The problem at this site is how to cover a mixed surface, where helices present aliphatic side chains right beside lysines and a glutamate. A binder has to shield the greasy parts from water without stranding the charged ones. The target is a Roadblock/LAMTOR2 domain-containing protein from Neptunomonas, and the binder is a nanobody. All structures and outcomes here are model predictions, and none has been checked by experiment.

Target sequence: MSQILTKLDKLSGSECSVLFSGTKPIASSFPKDKLLYLKLGHQAFTLIFKQATKTNPDYDEAHIQIGHYRLMCYRVNDTSLFIALLPERSEIHKAQRVLRESRPLFIKMIAKLTQASDKLKPAN

Starting nanobody: QVQLQESGGGLVQAGGSLRLSCAASGSISSSYIETWYRQAPGKQREWVATMSYYGLVLYASSVEGRFTLSRDNAKNTVYLQMNSLKPEDTAVYYCNLETGGRDYWGQGTQVTVSS

Co-folded model of the target and the binder:
């Protein structure tokens, strides 16, 4: 699964990225020395989307700057976030296009990685 | 408005191969993602494989290593190459295209794998 994120990072120009299901990072290309950005980003974006979706439930993209990096976050569904870490001089429009158009793939990744394969665990 | 046509299904012996096609016609004005599902009689529809707009492919664990998804952009056609077929692969295979917040489905093609 991290190989898919590594390939996506090359397409978007991000340095690393992470997919959250709830509070759990279910796939990540973040190295150990970038985990502070991941933690701070997740906290910030959780709060941002909590407030923004009160006024418009369709808000699904947010950006923050931490140091010399831009973090871009996409709300995949009500409980899932995708976060990418980009150097501050990155091609922002390219990253936005690639990541926005990848949201349906993130949904399939969540289903595969959370053991939410309904055919393997029938509800009743 | 998009229309999908699956083809390439049939009867094959276990260990054999088939190539399914999903041809898209009509106007696709935004990015899209293509997915194969399958449904055996009396079972829920099962996800098989997905190709993103940028060509990234994700497979279900039950088919990974045996099935390969590819695209011919000139023909607006996606192919599912199915190798080392097993009786449990017997199902109706459906092509799905997701674009502009809408889902489009083909009518399905039957794949039957005899032991």
């Amino acid at each position: 699964m991290s190989q898919i994120l590594t390939k996506l990072d090359k397409l978007s120009g991000s340095e690393c990225s992470v997919l959250f299901s709830g509070t759990k990072p279910i796939a990540s290309s973040f190295p150990k020395d970038k985990l502070l950005y991941l933690k701070l980003g997740h906290q910030a974006f959780t709060l941002i989307f909590k407030q923004a979706t009160k006024t418009n439930p369709d808000y699904d993209e947010a950006h923050i700057q931490i140091g010399h990096y831009r973090l871009m976050c996409y709300r995949v569904n009500d409980t899932s976030l995708f976060i990418a870490l980009l150097p501050e001089r990155s091609e922002i429009h390219k990253a936005q296009r690639v990541l926005r158009e990848s949201r349906p793939l993130f949904i399939k990744m969540i289903a595969k990685l959370t053991q939410a394969s309904d055919k393997l665990k029938p509800a009743n | 408005q998009v229309q999908l046509q699956e083809s390439g299904g049939g009867l094959v012996q276990a260990g054999g191969s088939l190539r399914l096609s999903c041809a898209a016609s009509g106007s696709i004005s935004s990015s899209y993602i293509e997915t194969w599902y399958r449904q055996a009689p009396g079972k829920q529809r099962e996800w098989v494989a997905t190709m993103s707009y940028y060509g990234l492919v994700l497979y279900a664990s039950s088919v990974e290593g045996r099935f390969t998804l590819s695209r011919d952009n000139a023909k607006n056609t996606v192919y599912l190459q199915m190798n080392s077929l097993k009786p449990e692969d017997t199902a109706v295979y459906y092509c799905n295209l997701e674009t502009g917040g809408r889902d489009y489905w083909g009518q399905g093609t039957q794949v039957t794998v005899s032991s």

Numbering is sequential along each chain, not an antibody scheme. I mark target residues as such, and the rest belong to the nanobody. The baseline is the best design so far, and each variant is built on it.

L56F+L58I changes two CDR2 leucines. L56 packs against target K7, L8, L11 and L105, and L58 against target M1, K108, M109 and K112. The variant is predicted to be a worse binder than the baseline. It has no reliable pose, so poor fit of the ring or the shifted branch is only a guess.

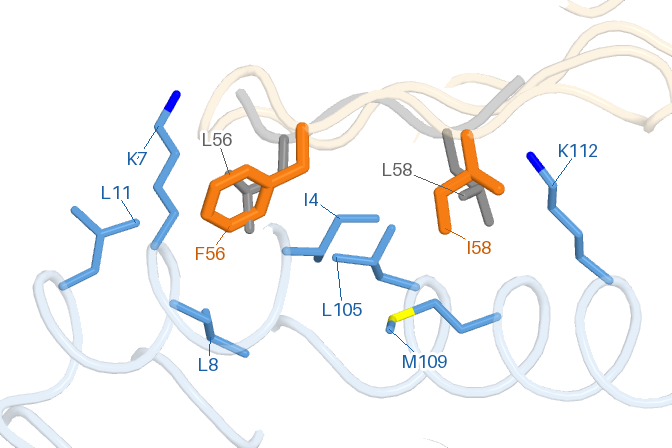
L56F+L58I near target L8, L11, L105 and M109, with old side chains gray, new ones orange and target residues blue. Throughout, dashed lines are the polar contacts of just the one model drawn; the discussion ignores those that don't recur across predictions.

S52N+V57A stays in CDR2, where S52 rests on target L105 and V57 grazes target I4. It is predicted to bind far more tightly and becomes the baseline. N52 hydrogen-bonds to target S102, while A57 still only grazes. The amide's longer reach is a plausible cause, but the replacements are not separated.

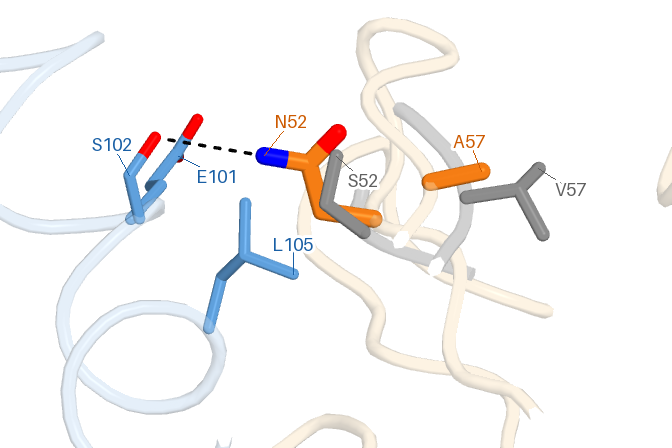
S52N+V57A beside target E101, S102 and L105.

S31Y+L58E alters S31 in CDR1, which lies against target E101, and L58, which spans target M1, K108, M109 and K112. The model suggests this disfavors complex formation. Y31 keeps its contact, and E58 touches target M109 and forms a salt bridge with target K112. However, Y54 loses its hydrogen bond to target E101, and L56 leaves target L105. The ion pair probably cannot repay those losses and the thinner packing.

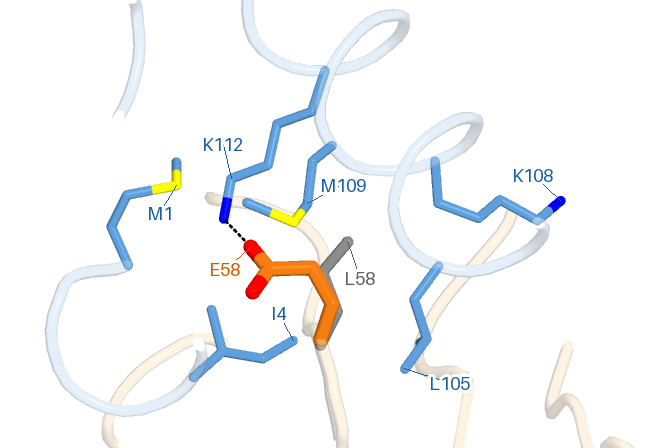
L58E among target M1, K108, M109 and K112.

I33V+L58I shortens I33, which sits on target P104 from CDR1, and moves the branch of L58, by target M1 and M109. Predicted binding persists about unchanged, so the baseline stays. V33 still reaches target P104, and I58 packs on target M1, I4, L105, K108 and M109. Position 58 apparently tolerates a similar aliphatic group, which casts suspicion on F56 in the earlier pair.

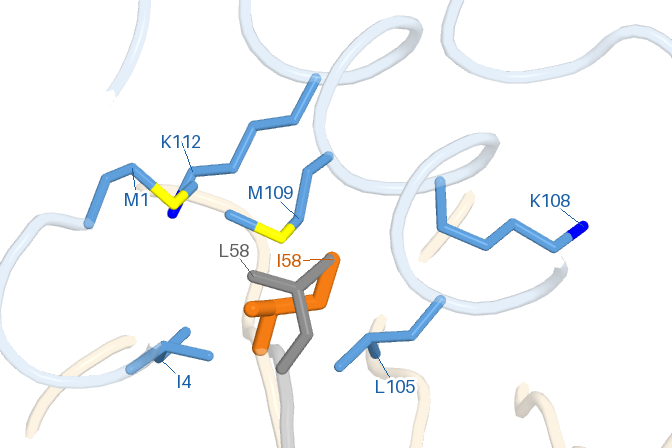
L58I among target M1, I4, L105 and M109.

L56S+L58M+N96E replaces both CDR2 leucines, which cover the target patch around L8, L105 and M109, plus N96 in CDR3, which has no lasting contact. The modelled interaction is severely undermined, and no dependable pose emerges. Serine would leave much of the leucine's space empty, though any of the three could contribute.

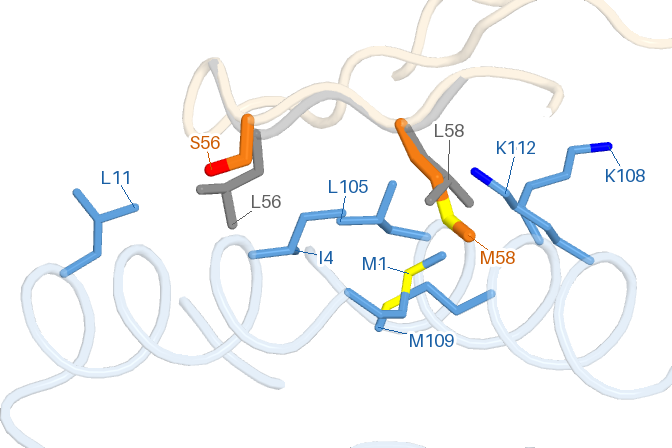
L56S+L58M laid onto the earlier design's pose, near target L11, L105 and M109.

S31T+L58R changes the serine against target E101 and the leucine between target M1, K108, M109 and K112. This is predicted to be a far worse binder, with no convincing placement. Arginine would bring positive charge next to target lysines, which seems a likelier problem than threonine's extra methyl.

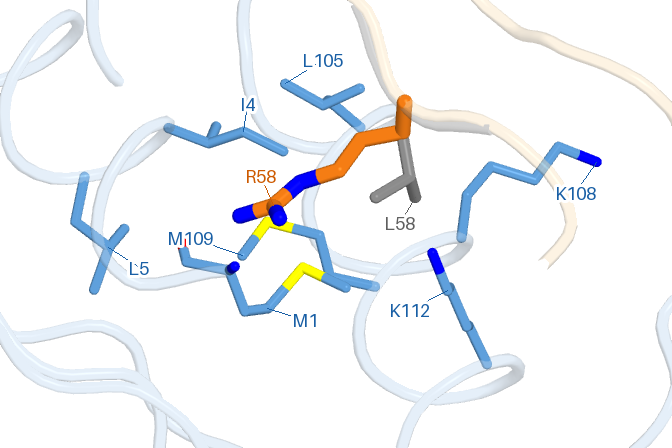
L58R laid onto the earlier design's pose, near target K108, M109 and K112.

I33L+D103N changes I33, on target P104, and D103 in CDR3, which forms a salt bridge with target K121. It is computed to bind more tightly and becomes the baseline. L33 reaches target L105 and K108 as well as P104, while T50 loses its packing on target K108. N103 merely brushes target A123. Since the gain comes despite a lost salt bridge, I suspect leucine's wider coverage.

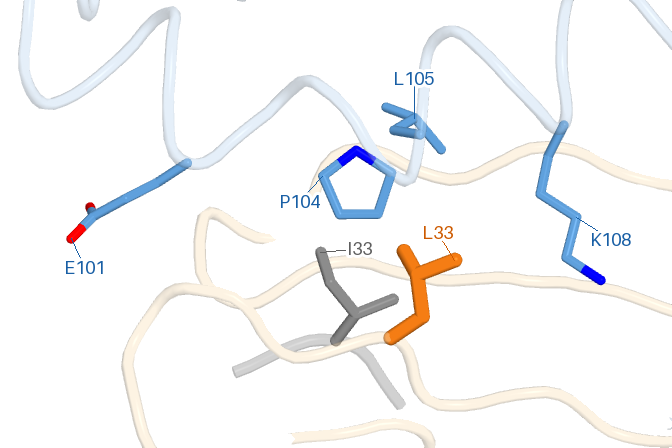
I33L beside target P104, L105 and K108.

In L58M+Y59W+N103M, the old L58 touches target M1, I4, K108, M109 and K112, Y59 hydrogen-bonds through its backbone to target K112, and N103 brushes target A123. The prediction is that complex formation is disfavored. W59 keeps the backbone bond, M103 makes no steady contact, and M58 loses target I4 and K112. Flexible methionine may fill this spot less well than a branched side chain.

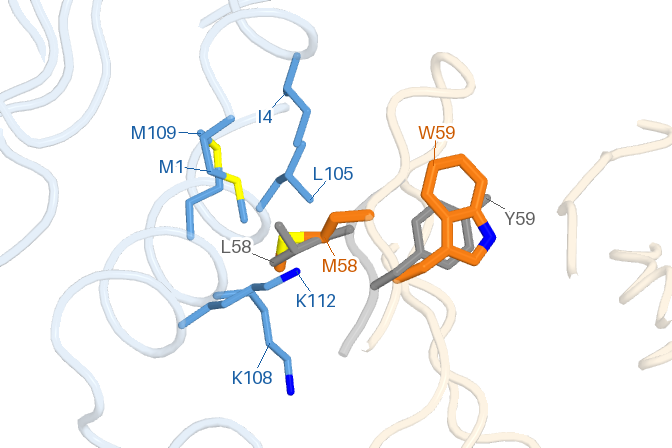
L58M+Y59W near target M1, I4, M109 and K112.

S31Y+L56Y+L58I changes S31, now only skimming target E101 and P104, and the leucines over target L8, L11, L105 and M109. Predicted binding weakens sharply, and the model finds no trustworthy pose. I58 is tolerated in another combination, so a tyrosine is the likelier cause, perhaps by crowding position 56.

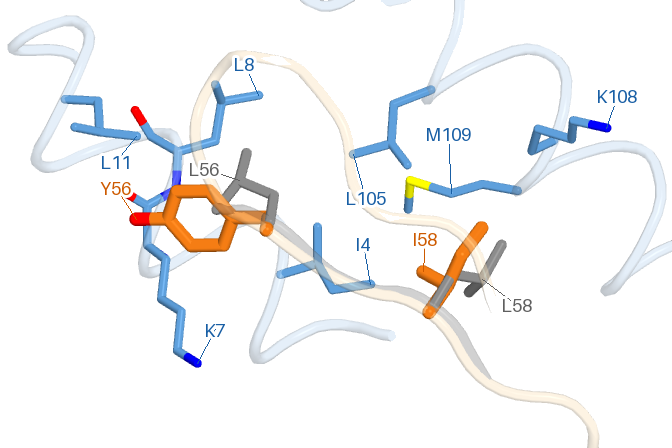
L56Y+L58I laid onto the earlier design's pose, near target L8, L11, L105 and M109.

L33Y+Y54R replaces L33, on target P104, L105 and K108, and Y54 in CDR2, which packs on target L11, V98 and E101 and hydrogen-bonds to that glutamate. The computed interaction is badly undermined, leaving no reliable pose. Y33 may be too bulky, and R54 may be a poor substitute for a ring on nonpolar surface.

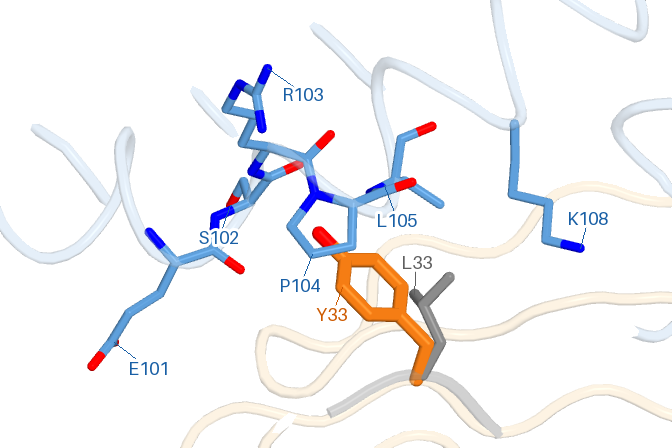
L33Y laid onto the earlier design's pose, near target P104, L105 and K108.

L33F+A57G changes that same leucine on target P104, L105 and K108, along with the alanine grazing target I4. The variant is expected to be a much worse binder. F33 keeps target P104 and L105 but loses K108, which T50 picks up, and S30 loses its hydrogen bond to target E101. G57 still grazes. The ring may displace CDR1, or glycine may loosen CDR2.

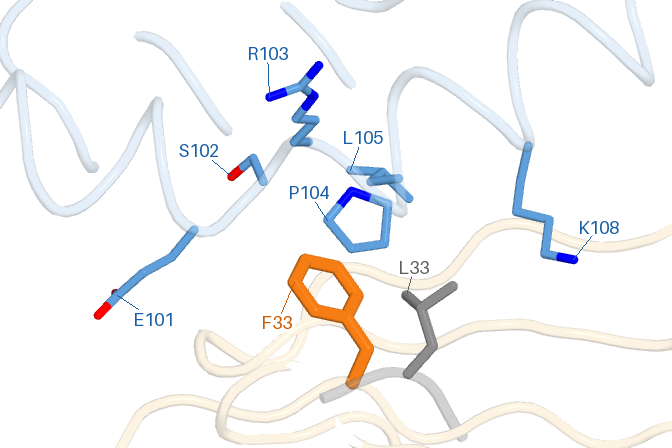
L33F beside target E101, P104, L105 and K108.

S30Y+N52W+Y54K replaces S30 and Y54, both hydrogen-bonded to target E101, and N52, which in this baseline rests on target L105. It is predicted to bind far more loosely. W52 packs on target L8, E101, S102 and L105 and hydrogen-bonds to the E101 backbone, and Y53 gains a bond to that residue. But Y30 hardly reaches it, K54 keeps only target L11, and L33, L56 and L58 each lose a contact. Tryptophan's broad footprint seems not to offset the disruption around it.

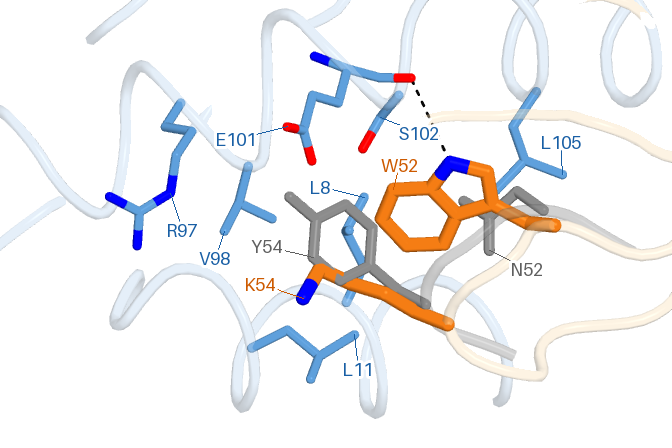
N52W+Y54K near target L8, L11, V98, E101 and L105.

T50W+L58Y enlarges T50, in light contact with target L105 and K108, and L58, which lies over target M1, I4 and M109. The model has this strongly disfavoring the complex and cannot settle on a pose. Two large rings probably overfill this part of the interface.

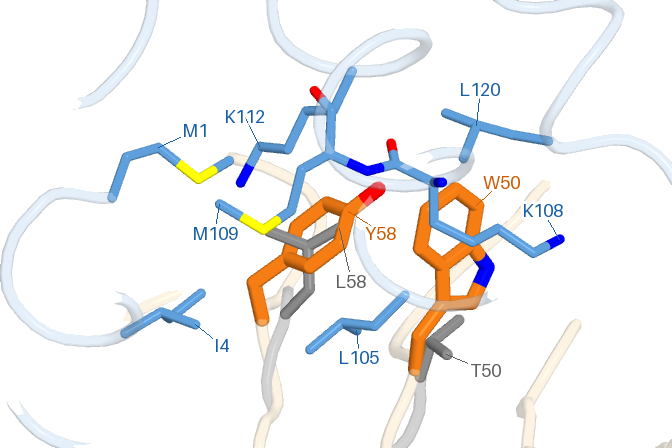
T50W+L58Y laid onto the earlier design's pose, near target L105, K108 and M109.

S30I+L56I+N103E changes S30, bonded to target E101, L56, on target K7, L8, L11 and L105, and N103, brushing target A123. Predicted binding weakens. I30 touches the glutamate but cannot hydrogen-bond through its side chain, I56 loses target K7, and E103 finds no steady partner. W105 also leaves target P122. Several small losses may be adding up.

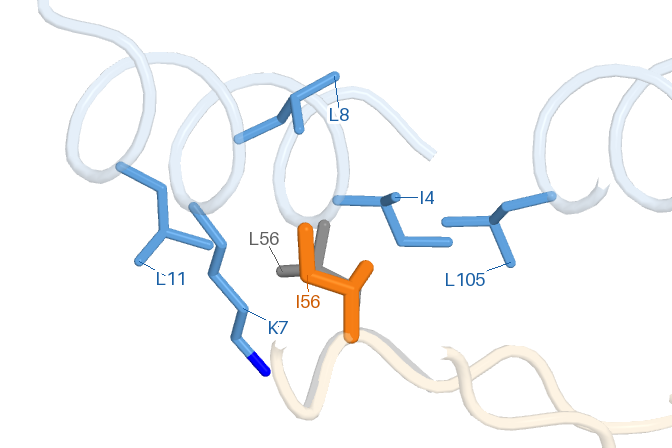
L56I among target K7, L8, L11 and L105.

S30D+L56Y again alters the serine bonded to target E101 and the leucine on target K7, L8, L11 and L105. The modelled interaction is greatly undermined, with no credible pose. Aspartate would face a like charge, and tyrosine may not fit the leucine's space. Either could be enough.

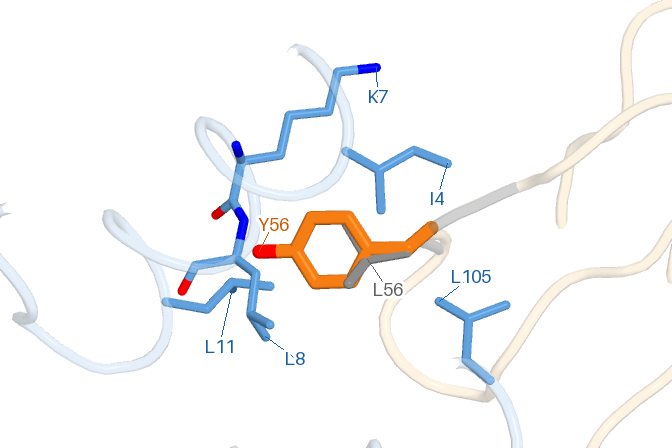
L56Y laid onto the earlier design's pose, near target K7, L8, L11 and L105.

E34M+Y53R+T99Q changes one residue in each CDR, none in steady contact with the target. The variant is predicted to be a better binder and becomes the baseline. R53 forms a salt bridge with target E101, while M34 and Q99 make no lasting contact. E98 now pairs with target K108, which loses its hydrogen bond from Y37, and L58 trades target K112 for L105. The new ion pairs plausibly explain the gain, though no replacement is isolated.

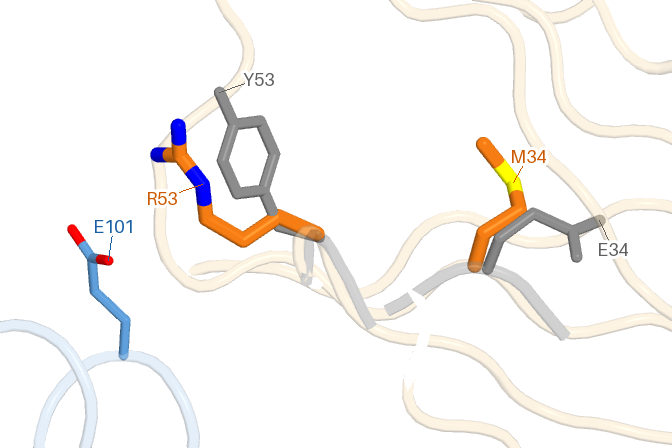
E34M+Y53R with target E101.

L33I+A57V+N103D restores three starting residues, replacing L33 on target P104, L105 and K108, A57 near target I4, and N103 near target A123. It is predicted to bind far more loosely. I33 reaches only target P104, V57 just grazes, and D103 does not recover its salt bridge. Y37 and T50 regain target K108, but Y37 loses target L120 and P122. This fits the case for leucine at 33 without proving it.

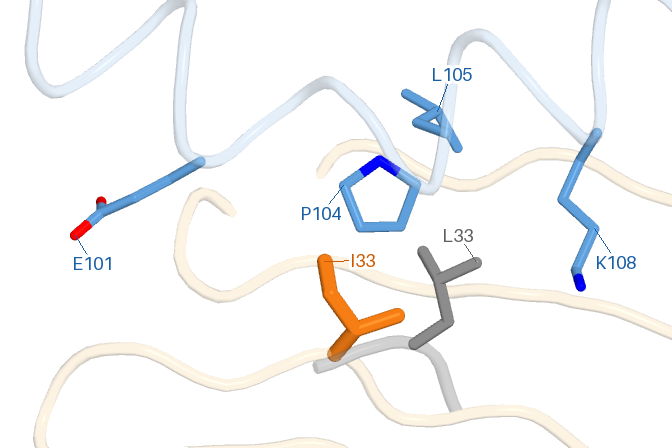
L33I beside target P104, L105 and K108.

The best design overall carries S52N+V57A, I33L+D103N and E34M+Y53R+T99Q. It has a confidently modelled interface and is predicted to bind far better than the start.

Its sequence: QVQLQESGGGLVQAGGSLRLSCAASGSISSSYLMTWYRQAPGKQREWVATMNRYGLALYASSVEGRFTLSRDNAKNTVYLQMNSLKPEDTAVYYCNLEQGGRNYWGQGTQVTVSS

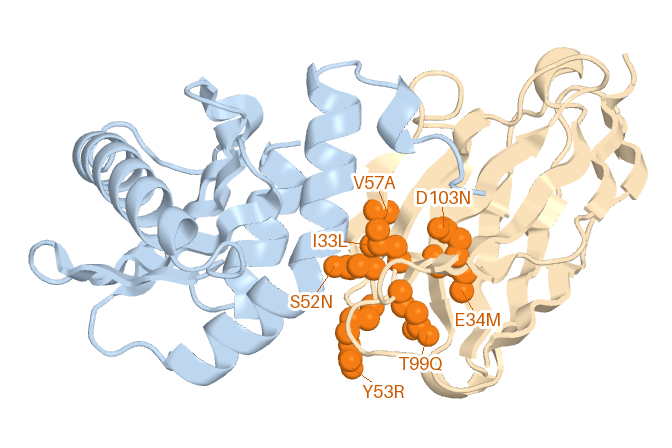
The whole final complex, with the target pale blue, the nanobody pale orange and side chains that differ from the start as orange spheres.

For this target, the predictions favor aliphatic side chains over the nonpolar helical surface: L33 on target P104 and L105, L56 on target L8, L11 and L105, and leucine or perhaps isoleucine at 58 on target M1, I4 and M109. Y54 adds a ring over target L11 and V98.

Around that core they favor matched polar partners. S30, R53 and Y54 engage target E101, N52 bonds to target S102, E98 pairs with target K108, and E64 and the Y59 backbone hold target K112. Y37, Q44, W47 and W105 meet the target's L120 to P122 stretch.

They disfavor rings at 33, 50, 56 and 58, serine at 56, charge at 58, a basic residue in place of Y54, and loss of the S30 hydroxyl. Every variant combines replacements, so these single-position preferences remain inferences.